Fitting an antibody to a glutaredoxin domain

A surface that mixes charged side chains, nonpolar side chains and exposed backbone poses a chemical problem. A binder has to cover the nonpolar parts while giving each polar group it buries a partner to replace water. The target here, a glutaredoxin domain-containing protein from Bacteria candidate phyla, presented such a surface across a helix and its neighbouring loops, and the binder was an antibody Fv.

Target sequence: MEHKITIYSTSTCPSCKMLKAYLQEKGFGYENKDVGEDAKAREEMIAKNGGLLSTPTVEIDGKIIVGFDKEKVDVLLGVK

Starting design: VH: EVQLVESGGGLVQPGGSLRLSCAASGFTYSSLYFHWVRQAPGKGLEWVASIDPDTGATSYADSVKGRFTISADTSKNTAYLQMNSLRAEDTAVYYCARDGFYPGILAIILEYWGQGTLVTVSS VL: DIQMTQSPSSLSASVGDRVTITCRASQSIRSNLAWYQQKPGKAPKLLIYSASTLYSGVPSRFSGSRSGTDFTLTISSLQPEDFATYYCQQAYSIRTTFGQGTKVEIK

Backbone model:
Amino acid sequence: MEHKITIYSTSTCPSCKMLKAYLQEKGFGYENKDVGEDAKAREEMIAKNGGLLSTPTVEIDGKIIVGFDKEKVDVLLGVK
Amino acid sequence: EVQLVESGGGLVQPGGSLRLSCAASGFTYSSLYFHWVRQAPGKGLEWVASIDPDTGATSYADSVKGRFTISADTSKNTAYLQMNSLRAEDTAVYYCARDGFYPGILAIILEYWGQGTLVTVSS
Amino acid sequence: DIQMTQSPSSLSASVGDRVTITCRASQSIRSNLAWYQQKPGKAPKLLIYSASTLYSGVPSRFSGSRSGTDFTLTISSLQPEDFATYYCQQAYSIRTTFGQGTKVEIK
């Protein structure tokens, strides 16, 4: 099943790198938005996650997860 | 040299209005948020409002929402706080503050502060 | 909003004392906490950011630590210029919030 995945991240975020690596390992595509360099992406993230300056923030099919919560990611992606 | 200079404070009656200004100079990174933080006499610090000057996105404390409006003029590197329907509890020193630039850190770190401007709401 | 509960509200101490001030967040803020010092009639000054990183020019007698949602500011040997009010601030949300403050007074 194809999913729409957007990751809000910064280049120095270890959890962001882990999330991206996990999704790549499982074969899921995603769009990355760099909130450290792109003010519009930063405000987009803040509007979706309730005002938190927290990366990663990931949107999966319209659902928002703050942080790399593997259990929640797996549920939304039908992995387990 | 980085500076923040507030102006526009004064004495006003309840129900009145004031407009505060915060003129910023010497900043290398113009993308930094502007913040207003107030302190009532003998009391602690209370965040009031913030604006992203690049996008115009704003946030307000519940105590002022609907009465105060923050805005920015990027050509003048200046932020404003329009205060309407003022109440006695709005009496405070109003500080302008700005984030520091910390590459790789996404946080509201209030490195820069003005000296404050006093707003007194008195009948 | 994220509430910051700071304690004590005031304390009396002598020069040379070790002083500890605590702040508790109502939810996880990771390490996104800052400490400020304020003297009467002056704007606050940044002391510590990211829970434990000293801001440039701040004396090494100041330190910060985190345990979960509990944060501590420590002054290892209080100096005359350290008598001030101290505030914690969560830097995690755009709707930033402060603790109530701790006034450190001369004994």
């Amino acid at each position: 099943m194809e999913h729409k995945i957007t990751i809000y991240s910064t280049s120095t975020c270890p959890s962001c790198k882990m999330l991206k690596a996990y999704l790549q390992e499982k074969g899921f595509g995603y769009e990355n938005k760099d909130v450290g360099e792109d003010a519009k992406a930063r405000e987009e993230m803040i509007a979706k996650n309730g005002g938190l300056l927290s990366t990663p923030t990931v949107e999966i099919d319209g659902k928002i997860i703050v942080g790399f919560d593997k259990e929640k990611v797996d549920v939304l992606l039908g992995v387990k | 040299e980085v500076q923040l200079v507030e102006s526009g404070g004064g004495l006003v009656q309840p129900g009145g209005s004031l407009r505060l200004s915060c003129a910023a100079s010497g900043f290398t990174y113009s993308s930094l948020y502007f913040h207003w933080v107030r302190q009532a006499p003998g009391k602690g610090l209370e965040w009031v409002a913030s604006i992203d000057p690049d996008t115009g996105a704003t946030s307000y404390a519940d105590s002022v929402k609907g009465r105060f409006t923050i805005s920015a003029d990027t050509s003048k590197n200046t932020a404003y706080l329009q205060m309407n329907s003022l109440r006695a509890e709005d009496t405070a020193v109003y500080y302008c503050a700005r984030d520091g630039f910390y590459p790789g850190i996404l946080a509201i770190i209030l490195e820069y502060w003005g000296q404050g401007t006093l707003v007194t709401v008195s009948s | 909003d994220i509430q910051m509960t700071q304690s004590p509200s005031s304390l009396s101490a002598s020069v040379g004392d070790r002083v500890t001030i605590t702040c508790r967040a109502s939810q996880s803020i990771r390490s996104n906490l800052a400490w400020y010092q304020q003297k009467p009639g002056k704007a606050p000054k940044l002391l510590i950011y990211s829970a434990s990183t000293l801001y440039s020019g701040v004396p090494s007698r100041f330190s910060g630590s985190r345990s979960g949602t509990d944060f501590t500011l420590t002054i290892s040997s209080l100096q005359p210029e350290d008598f001030a009010t101290y505030y914690c601030q969560q830097a995690y949300s755009i709707r930033t919030t402060f603790g109530q403050g701790t006034k450190v007074e001369i004994k």

All structures were generated by a model, and every effect on binding was predicted from them, not measured. Binder residues carry HC for the heavy chain or LC for the light chain, and unprefixed residues belong to the target. Numbering runs sequentially along each chain.

At the start, HC Y33 and the second heavy-chain loop gathered around E43 on the target helix. HC L106 and HC I108 rested against L53, while the third light-chain loop hydrogen-bonded to the backbone of G51 and L53.

The first trial introduced HC Y33N/G104Y. HC Y33 had hydrogen-bonded to E43, and HC G104 had grazed T12. Our calculations indicated that the pair disfavored complex formation. No reliable bound structure emerged, so the cost of removing one ring could not be separated from that of adding another.

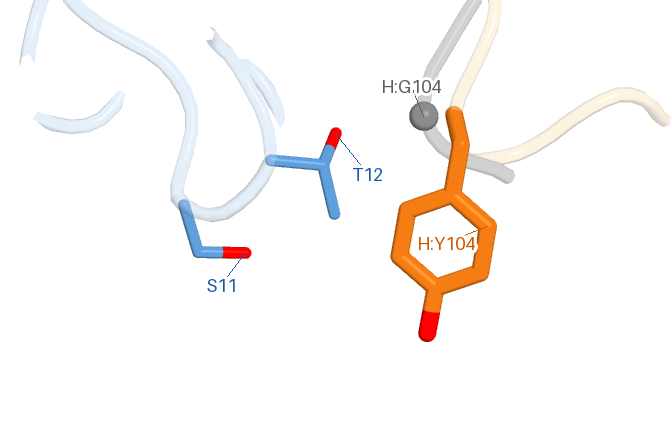
HC G104Y near S11 and T12, with the old side chain in gray, the new one in orange and target residues in blue. The close-ups each come from a single predicted structure, whose polar contacts are dashed; the description keeps to bonds found in a majority of the models.

Trial 2 made LC Y92N in the starting design. The tyrosine had lain against L52 and S54, hydrogen-bonding to S54 and pairing its backbone with that of L53. Predicted affinity worsened. The complex could not be placed with confidence, though a small polar amide may be a poor neighbour for these leucines.

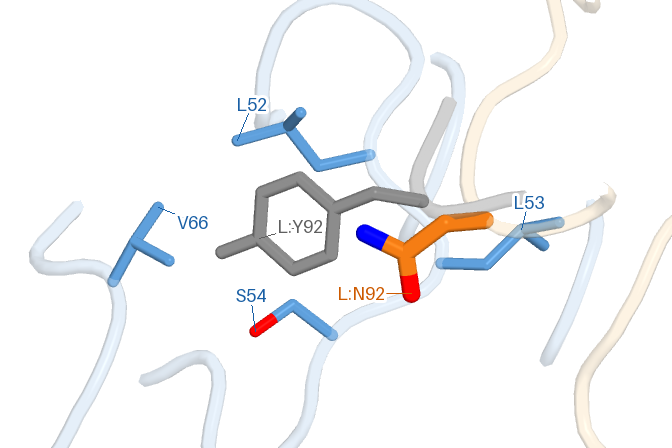
LC Y92N beside L52, L53, S54 and V66.

Trial 3 tested HC L32S, at a first-loop position with no lasting target contact. The mutation made modelled binding stronger, and this design became the running best. Serine had no lasting contact either, but LC R30 gained a hydrogen bond to the backbone of T55. Any benefit was probably indirect, since the local contacts did not explain it.

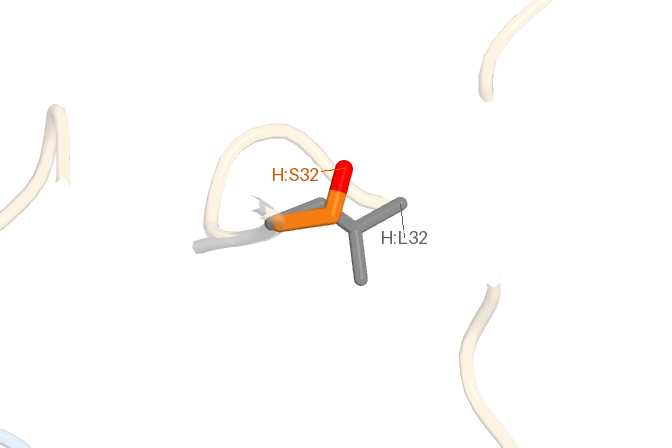
HC L32S, with no target residue near enough to be drawn.

Trial 4 combined HC Y33N/LC R30Y. HC Y33 had hydrogen-bonded to E43, and LC R30 to S54 and the backbone of T55. The calculations indicated that the combination disfavored binding. It gave no trustworthy arrangement to inspect. Replacing two hydrogen-bonding side chains was a plausible cause, but neither could be singled out.

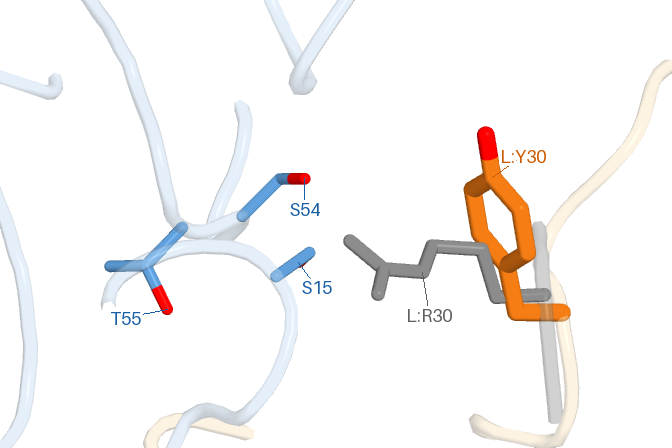
LC R30Y near S15, S54 and T55.

Trial 5 paired HC L106I/LC N32Y. The leucine had pressed against R42 and L53, while the asparagine had only brushed L53. Computed affinity fell. The isoleucine kept both partners and added V35, whereas the tyrosine merely skimmed L53, S54 and T55. The HC G104 backbone gained a hydrogen bond to T10, and LC Y92 lost its bond to S54. This mixed exchange offered no clear explanation.

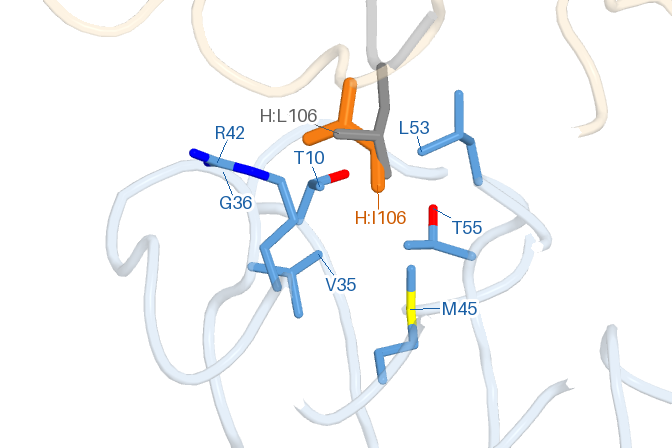
HC L106I among target residues including V35, R42, M45 and L53.

Trial 6 took HC Y33N alone, replacing the tyrosine that bonded to E43. The mutation made predicted binding weaker. Asparagine held no steady contact, and LC Y92 lost its bond to S54, although LC I94 gained packing against L53. The shorter side chain probably could not carry a hydrogen-bond donor as far as the glutamate.

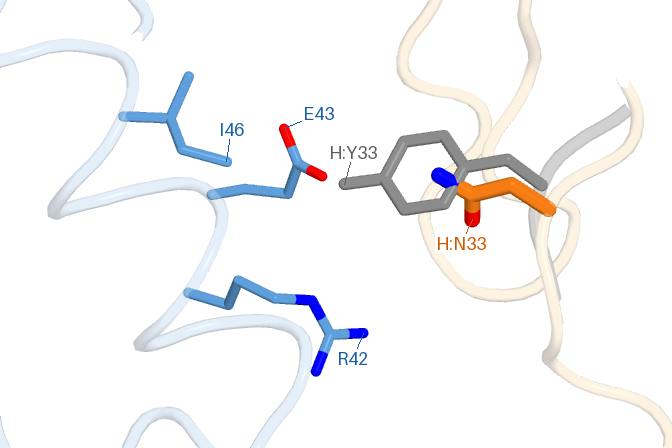
HC Y33N facing R42, E43 and I46.

Trial 7 made HC A57T, where the alanine methyl had rested on E43. Our calculations indicated that threonine disfavored the complex. No dependable structure was obtained, so crowding by the larger side chain remained only a possibility.

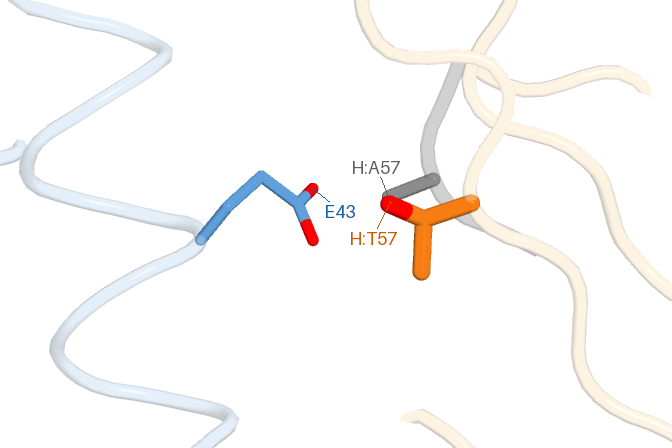
HC A57T next to E43.

Trial 8 placed HC G104D/L106F in the third heavy-chain loop. The glycine had grazed T12, and the leucine had lain against R42 and L53. Predicted affinity declined. Yet aspartate hydrogen-bonded to T12, and phenylalanine reached V35 and M45 as well as R42 and L53. The contacts did not explain the loss, though dehydrating a charge or accommodating a ring can cost more than new contacts repay.

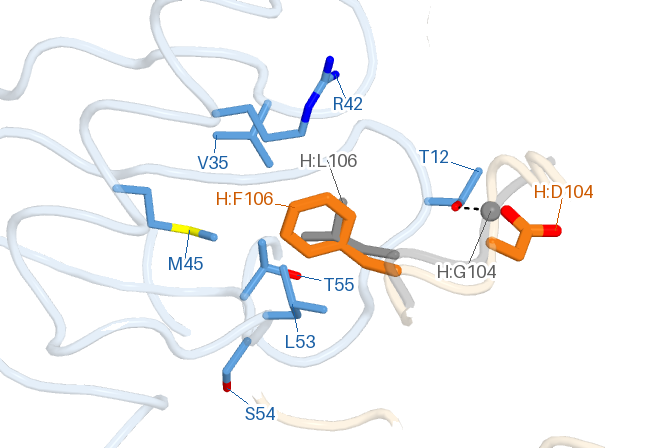
HC G104D/L106F with target residues including T12, V35, R42, M45 and L53.

Trial 9 placed HC D52N/D54E in the second heavy-chain loop. HC D52 had formed a salt bridge with R42 while pressing against the like-charged E43, and HC D54 had just reached A39. The pair made modelled binding far stronger and joined HC L32S in the running best. HC N52 gave up the salt bridge and hydrogen-bonded to E43, while HC E54 still only grazed A39. An amide is about the size of a carboxylate but is neutral and can donate a hydrogen bond. Turning repulsion into a bond was therefore the likely gain, although neither mutation was tested alone.

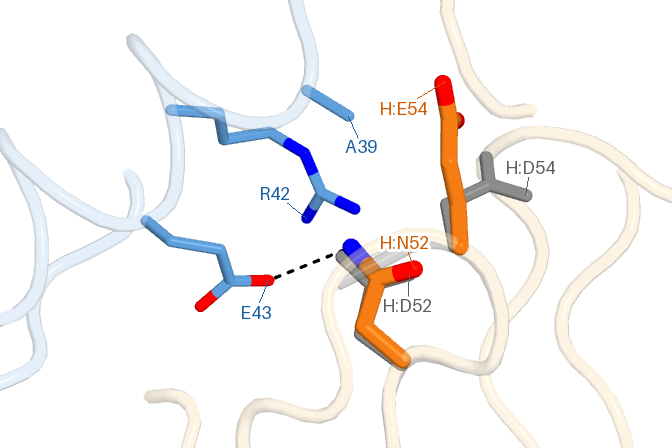
HC D52N/D54E beside A39, R42 and E43.

Trial 10 exchanged aromatic rings with HC Y33H/Y102W. HC Y33 had bonded to E43, while HC Y102 had lain against R42 and hydrogen-bonded to it and to the G36 backbone. The calculations indicated that the pair strongly disfavored complex formation. Histidine kept a bond to E43, but tryptophan scarcely reached G36. The binder shifted, gaining some contacts while losing second-loop packing on A39 and E43 and the bond from LC S93 to G51. Aromatic character alone apparently could not replace the shape and hydroxyl of tyrosine.

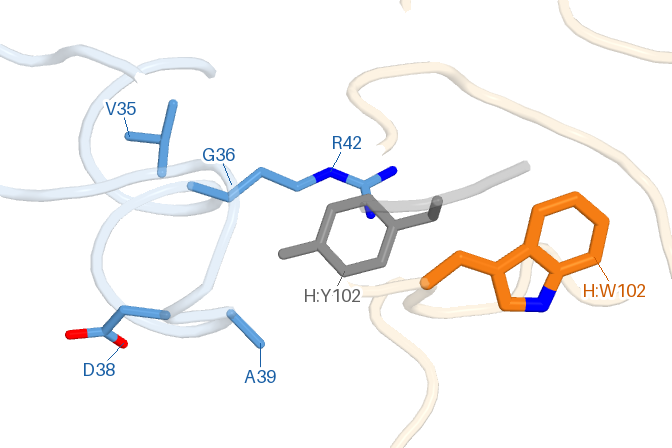
HC Y102W near V35, G36, D38, A39 and R42.

Trial 11 replaced the same tyrosines, the partners of E43, G36 and R42, through HC Y33W/Y102L. Predicted affinity worsened sharply. Tryptophan only brushed E43, and leucine made no persistent contact. New hydrogen bonds elsewhere, from HC T55 to E43 and from LC N32 to the L53 backbone, seemingly could not make up for those of the tyrosines.

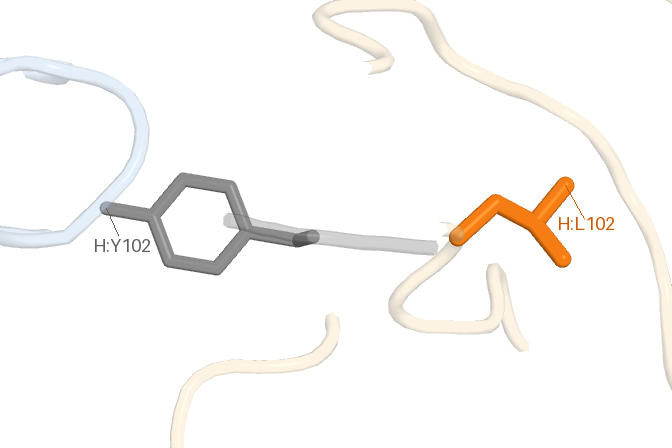
HC Y102L, with the old binder laid onto the new pose and no target residue near enough to be drawn.

Trial 12 isolated HC L106I, at the leucine touching R42 and L53. The mutation made computed binding weaker. Isoleucine met V35 and L53 but left R42, and LC S93 lost its bond to the G51 backbone. Because the two residues are isomers, the likely issue was shape: branching nearer the backbone may have fitted this spot less well.

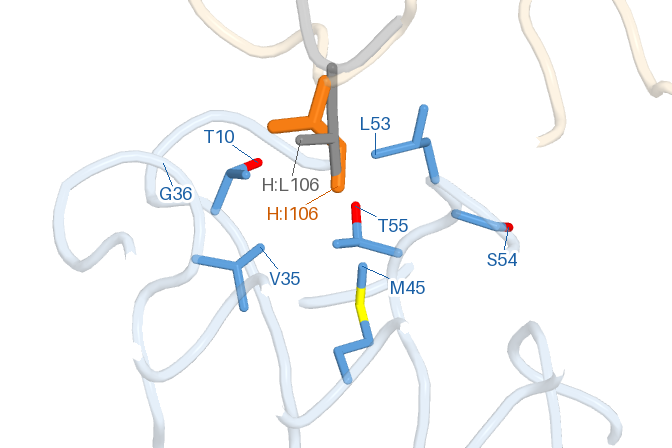
HC L106I among target residues including V35, M45 and L53.

Trial 13 combined HC S31N/LC Y92V. The serine had grazed R42, while the tyrosine had contacted L52 and S54 and bonded to the L53 backbone. Our calculations indicated that the pair favored complex formation, and both mutations entered the running best. HC N31 packed against A39 and made a backbone hydrogen bond to R42. LC V92 kept only the backbone pairing with L53, and LC R30 lost its bond to S54. Meanwhile HC T55 bonded to E43, HC Y102 reached A39 and HC L106 reached V35. Closer seating on the helix may have outweighed the losses at S54, but the credit could not be divided.

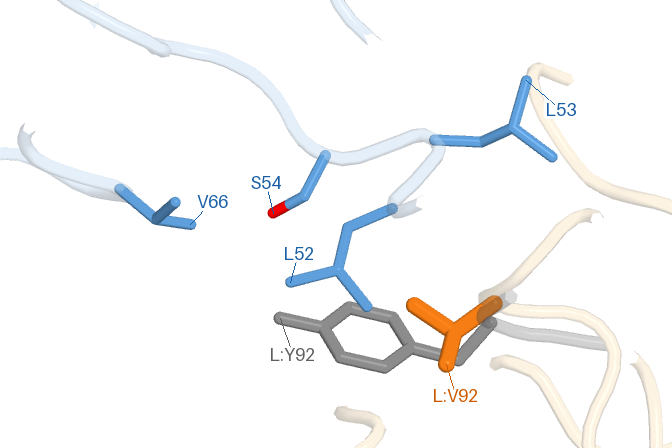
LC Y92V beside L52, L53, S54 and V66.

Trial 14 made HC P103F/L106I. The proline had rested on G36, and the leucine on V35, R42 and L53. Modelled affinity dropped steeply. Phenylalanine lay against T12 instead, and isoleucine retained only L53. Despite new contacts to G36, hydrogen bonds disappeared from HC Y33 to R42, HC T55 to E43 and HC Y102 to V35. Losing the rigid proline may have reshaped the loop, compounding a mutation already unfavorable alone.

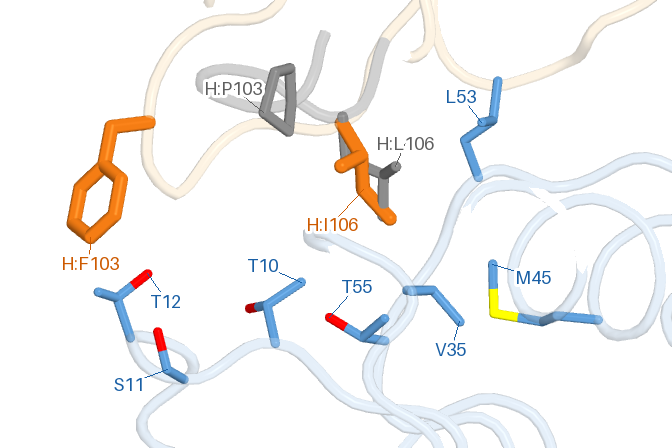
HC P103F/L106I with target residues including T12, V35, M45 and L53.

Trial 15 tested LC I94S. The isoleucine had packed against I46 and G51 and paired its backbone with that of G51. The mutation made predicted binding far weaker. Serine preserved the backbone bond but lost the packing, and HC Y33 and HC T55 lost interactions with the helix. This nonpolar contact probably helped position both chains.

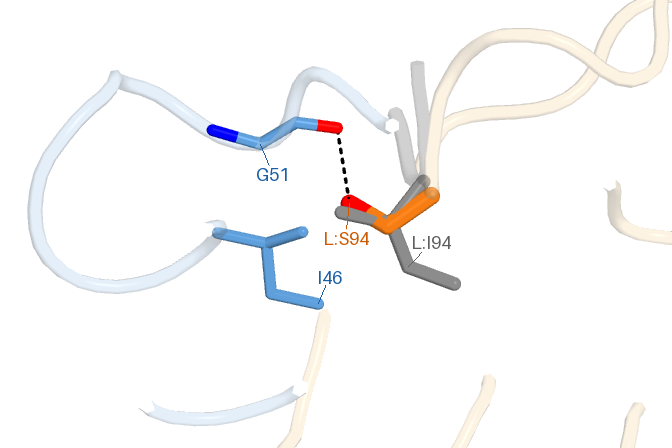
LC I94S next to I46 and G51.

Trial 16 paired HC N31L/LC I94V. The asparagine had contacted A39 and R42, and the isoleucine I46 and G51. The calculations indicated that the pair greatly disfavored the complex. Both replacements kept those partners, so the local contacts did not account for it. Elsewhere, the same hydrogen bonds vanished as in trial 14, suggesting that modest changes in shape could disturb the wider polar network.

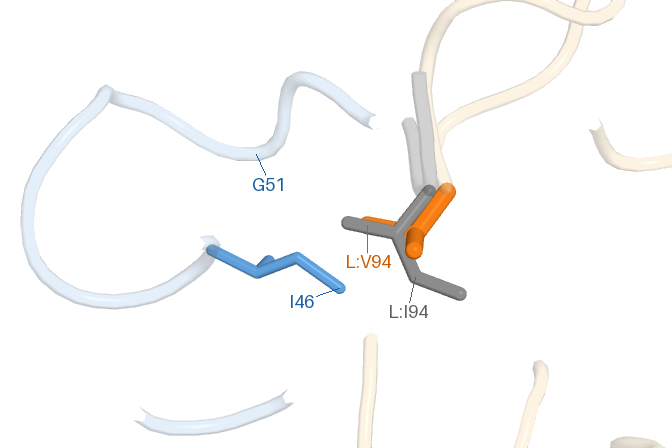
LC I94V next to I46 and G51.

Trial 17 made HC A57K, at the alanine lying against E43. Predicted affinity worsened greatly. Lysine touched E43 without forming a salt bridge, HC N31 lost its contacts with A39 and R42, and HC Y33 lost its bond to R42. Together with the threonine result, this suggested that small size mattered more here than complementary charge.

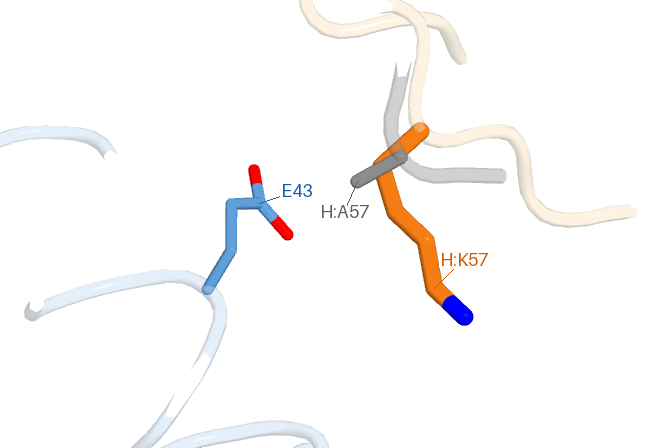
HC A57K next to E43.

The best design overall came from trial 13. It carried HC S31N/L32S/D52N/D54E and LC Y92V, had a confidently modelled interface, and was predicted to bind far better than the start.

Final design: VH: EVQLVESGGGLVQPGGSLRLSCAASGFTYSNSYFHWVRQAPGKGLEWVASINPETGATSYADSVKGRFTISADTSKNTAYLQMNSLRAEDTAVYYCARDGFYPGILAIILEYWGQGTLVTVSS VL: DIQMTQSPSSLSASVGDRVTITCRASQSIRSNLAWYQQKPGKAPKLLIYSASTLYSGVPSRFSGSRSGTDFTLTISSLQPEDFATYYCQQAVSIRTTFGQGTKVEIK

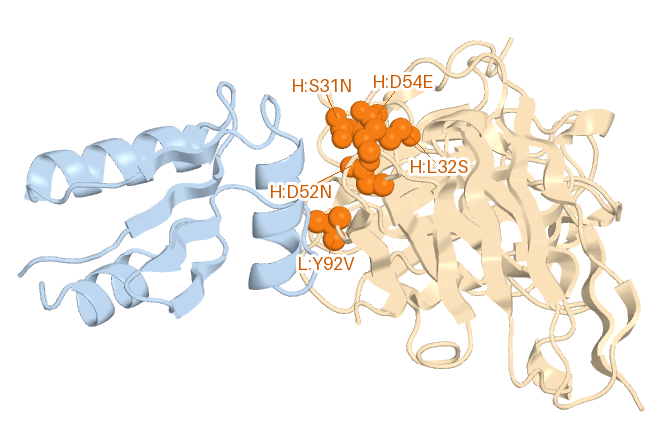
The whole final complex, with the target in pale blue, the binder in pale orange and the side chains that differ from the start as orange spheres.

On the helix, the predictions favored surrounding R42 and E43 with neutral hydrogen-bonding residues: HC Y33, HC N52 and HC T55, together with HC Y102, which also bonded to the backbone of V35, G36 and A39. They favored a small side chain at HC 57, and serine over leucine at HC 32. HC N31 and LC V92 were supported only as a pair, as were HC N52 and HC E54.

On the nonpolar patch, the predictions favored leucine at HC 106 against V35 and L53, and isoleucine at LC 94 against I46 and G51, with LC 92 to 94 holding the target's exposed backbone. They argued against an acid at HC 52, larger residues at HC 57, isoleucine at HC 106 and small polar residues at LC 92 or LC 94. Replacing HC Y102, HC P103 or HC G104 also looked unpromising, though each was changed only alongside another mutation.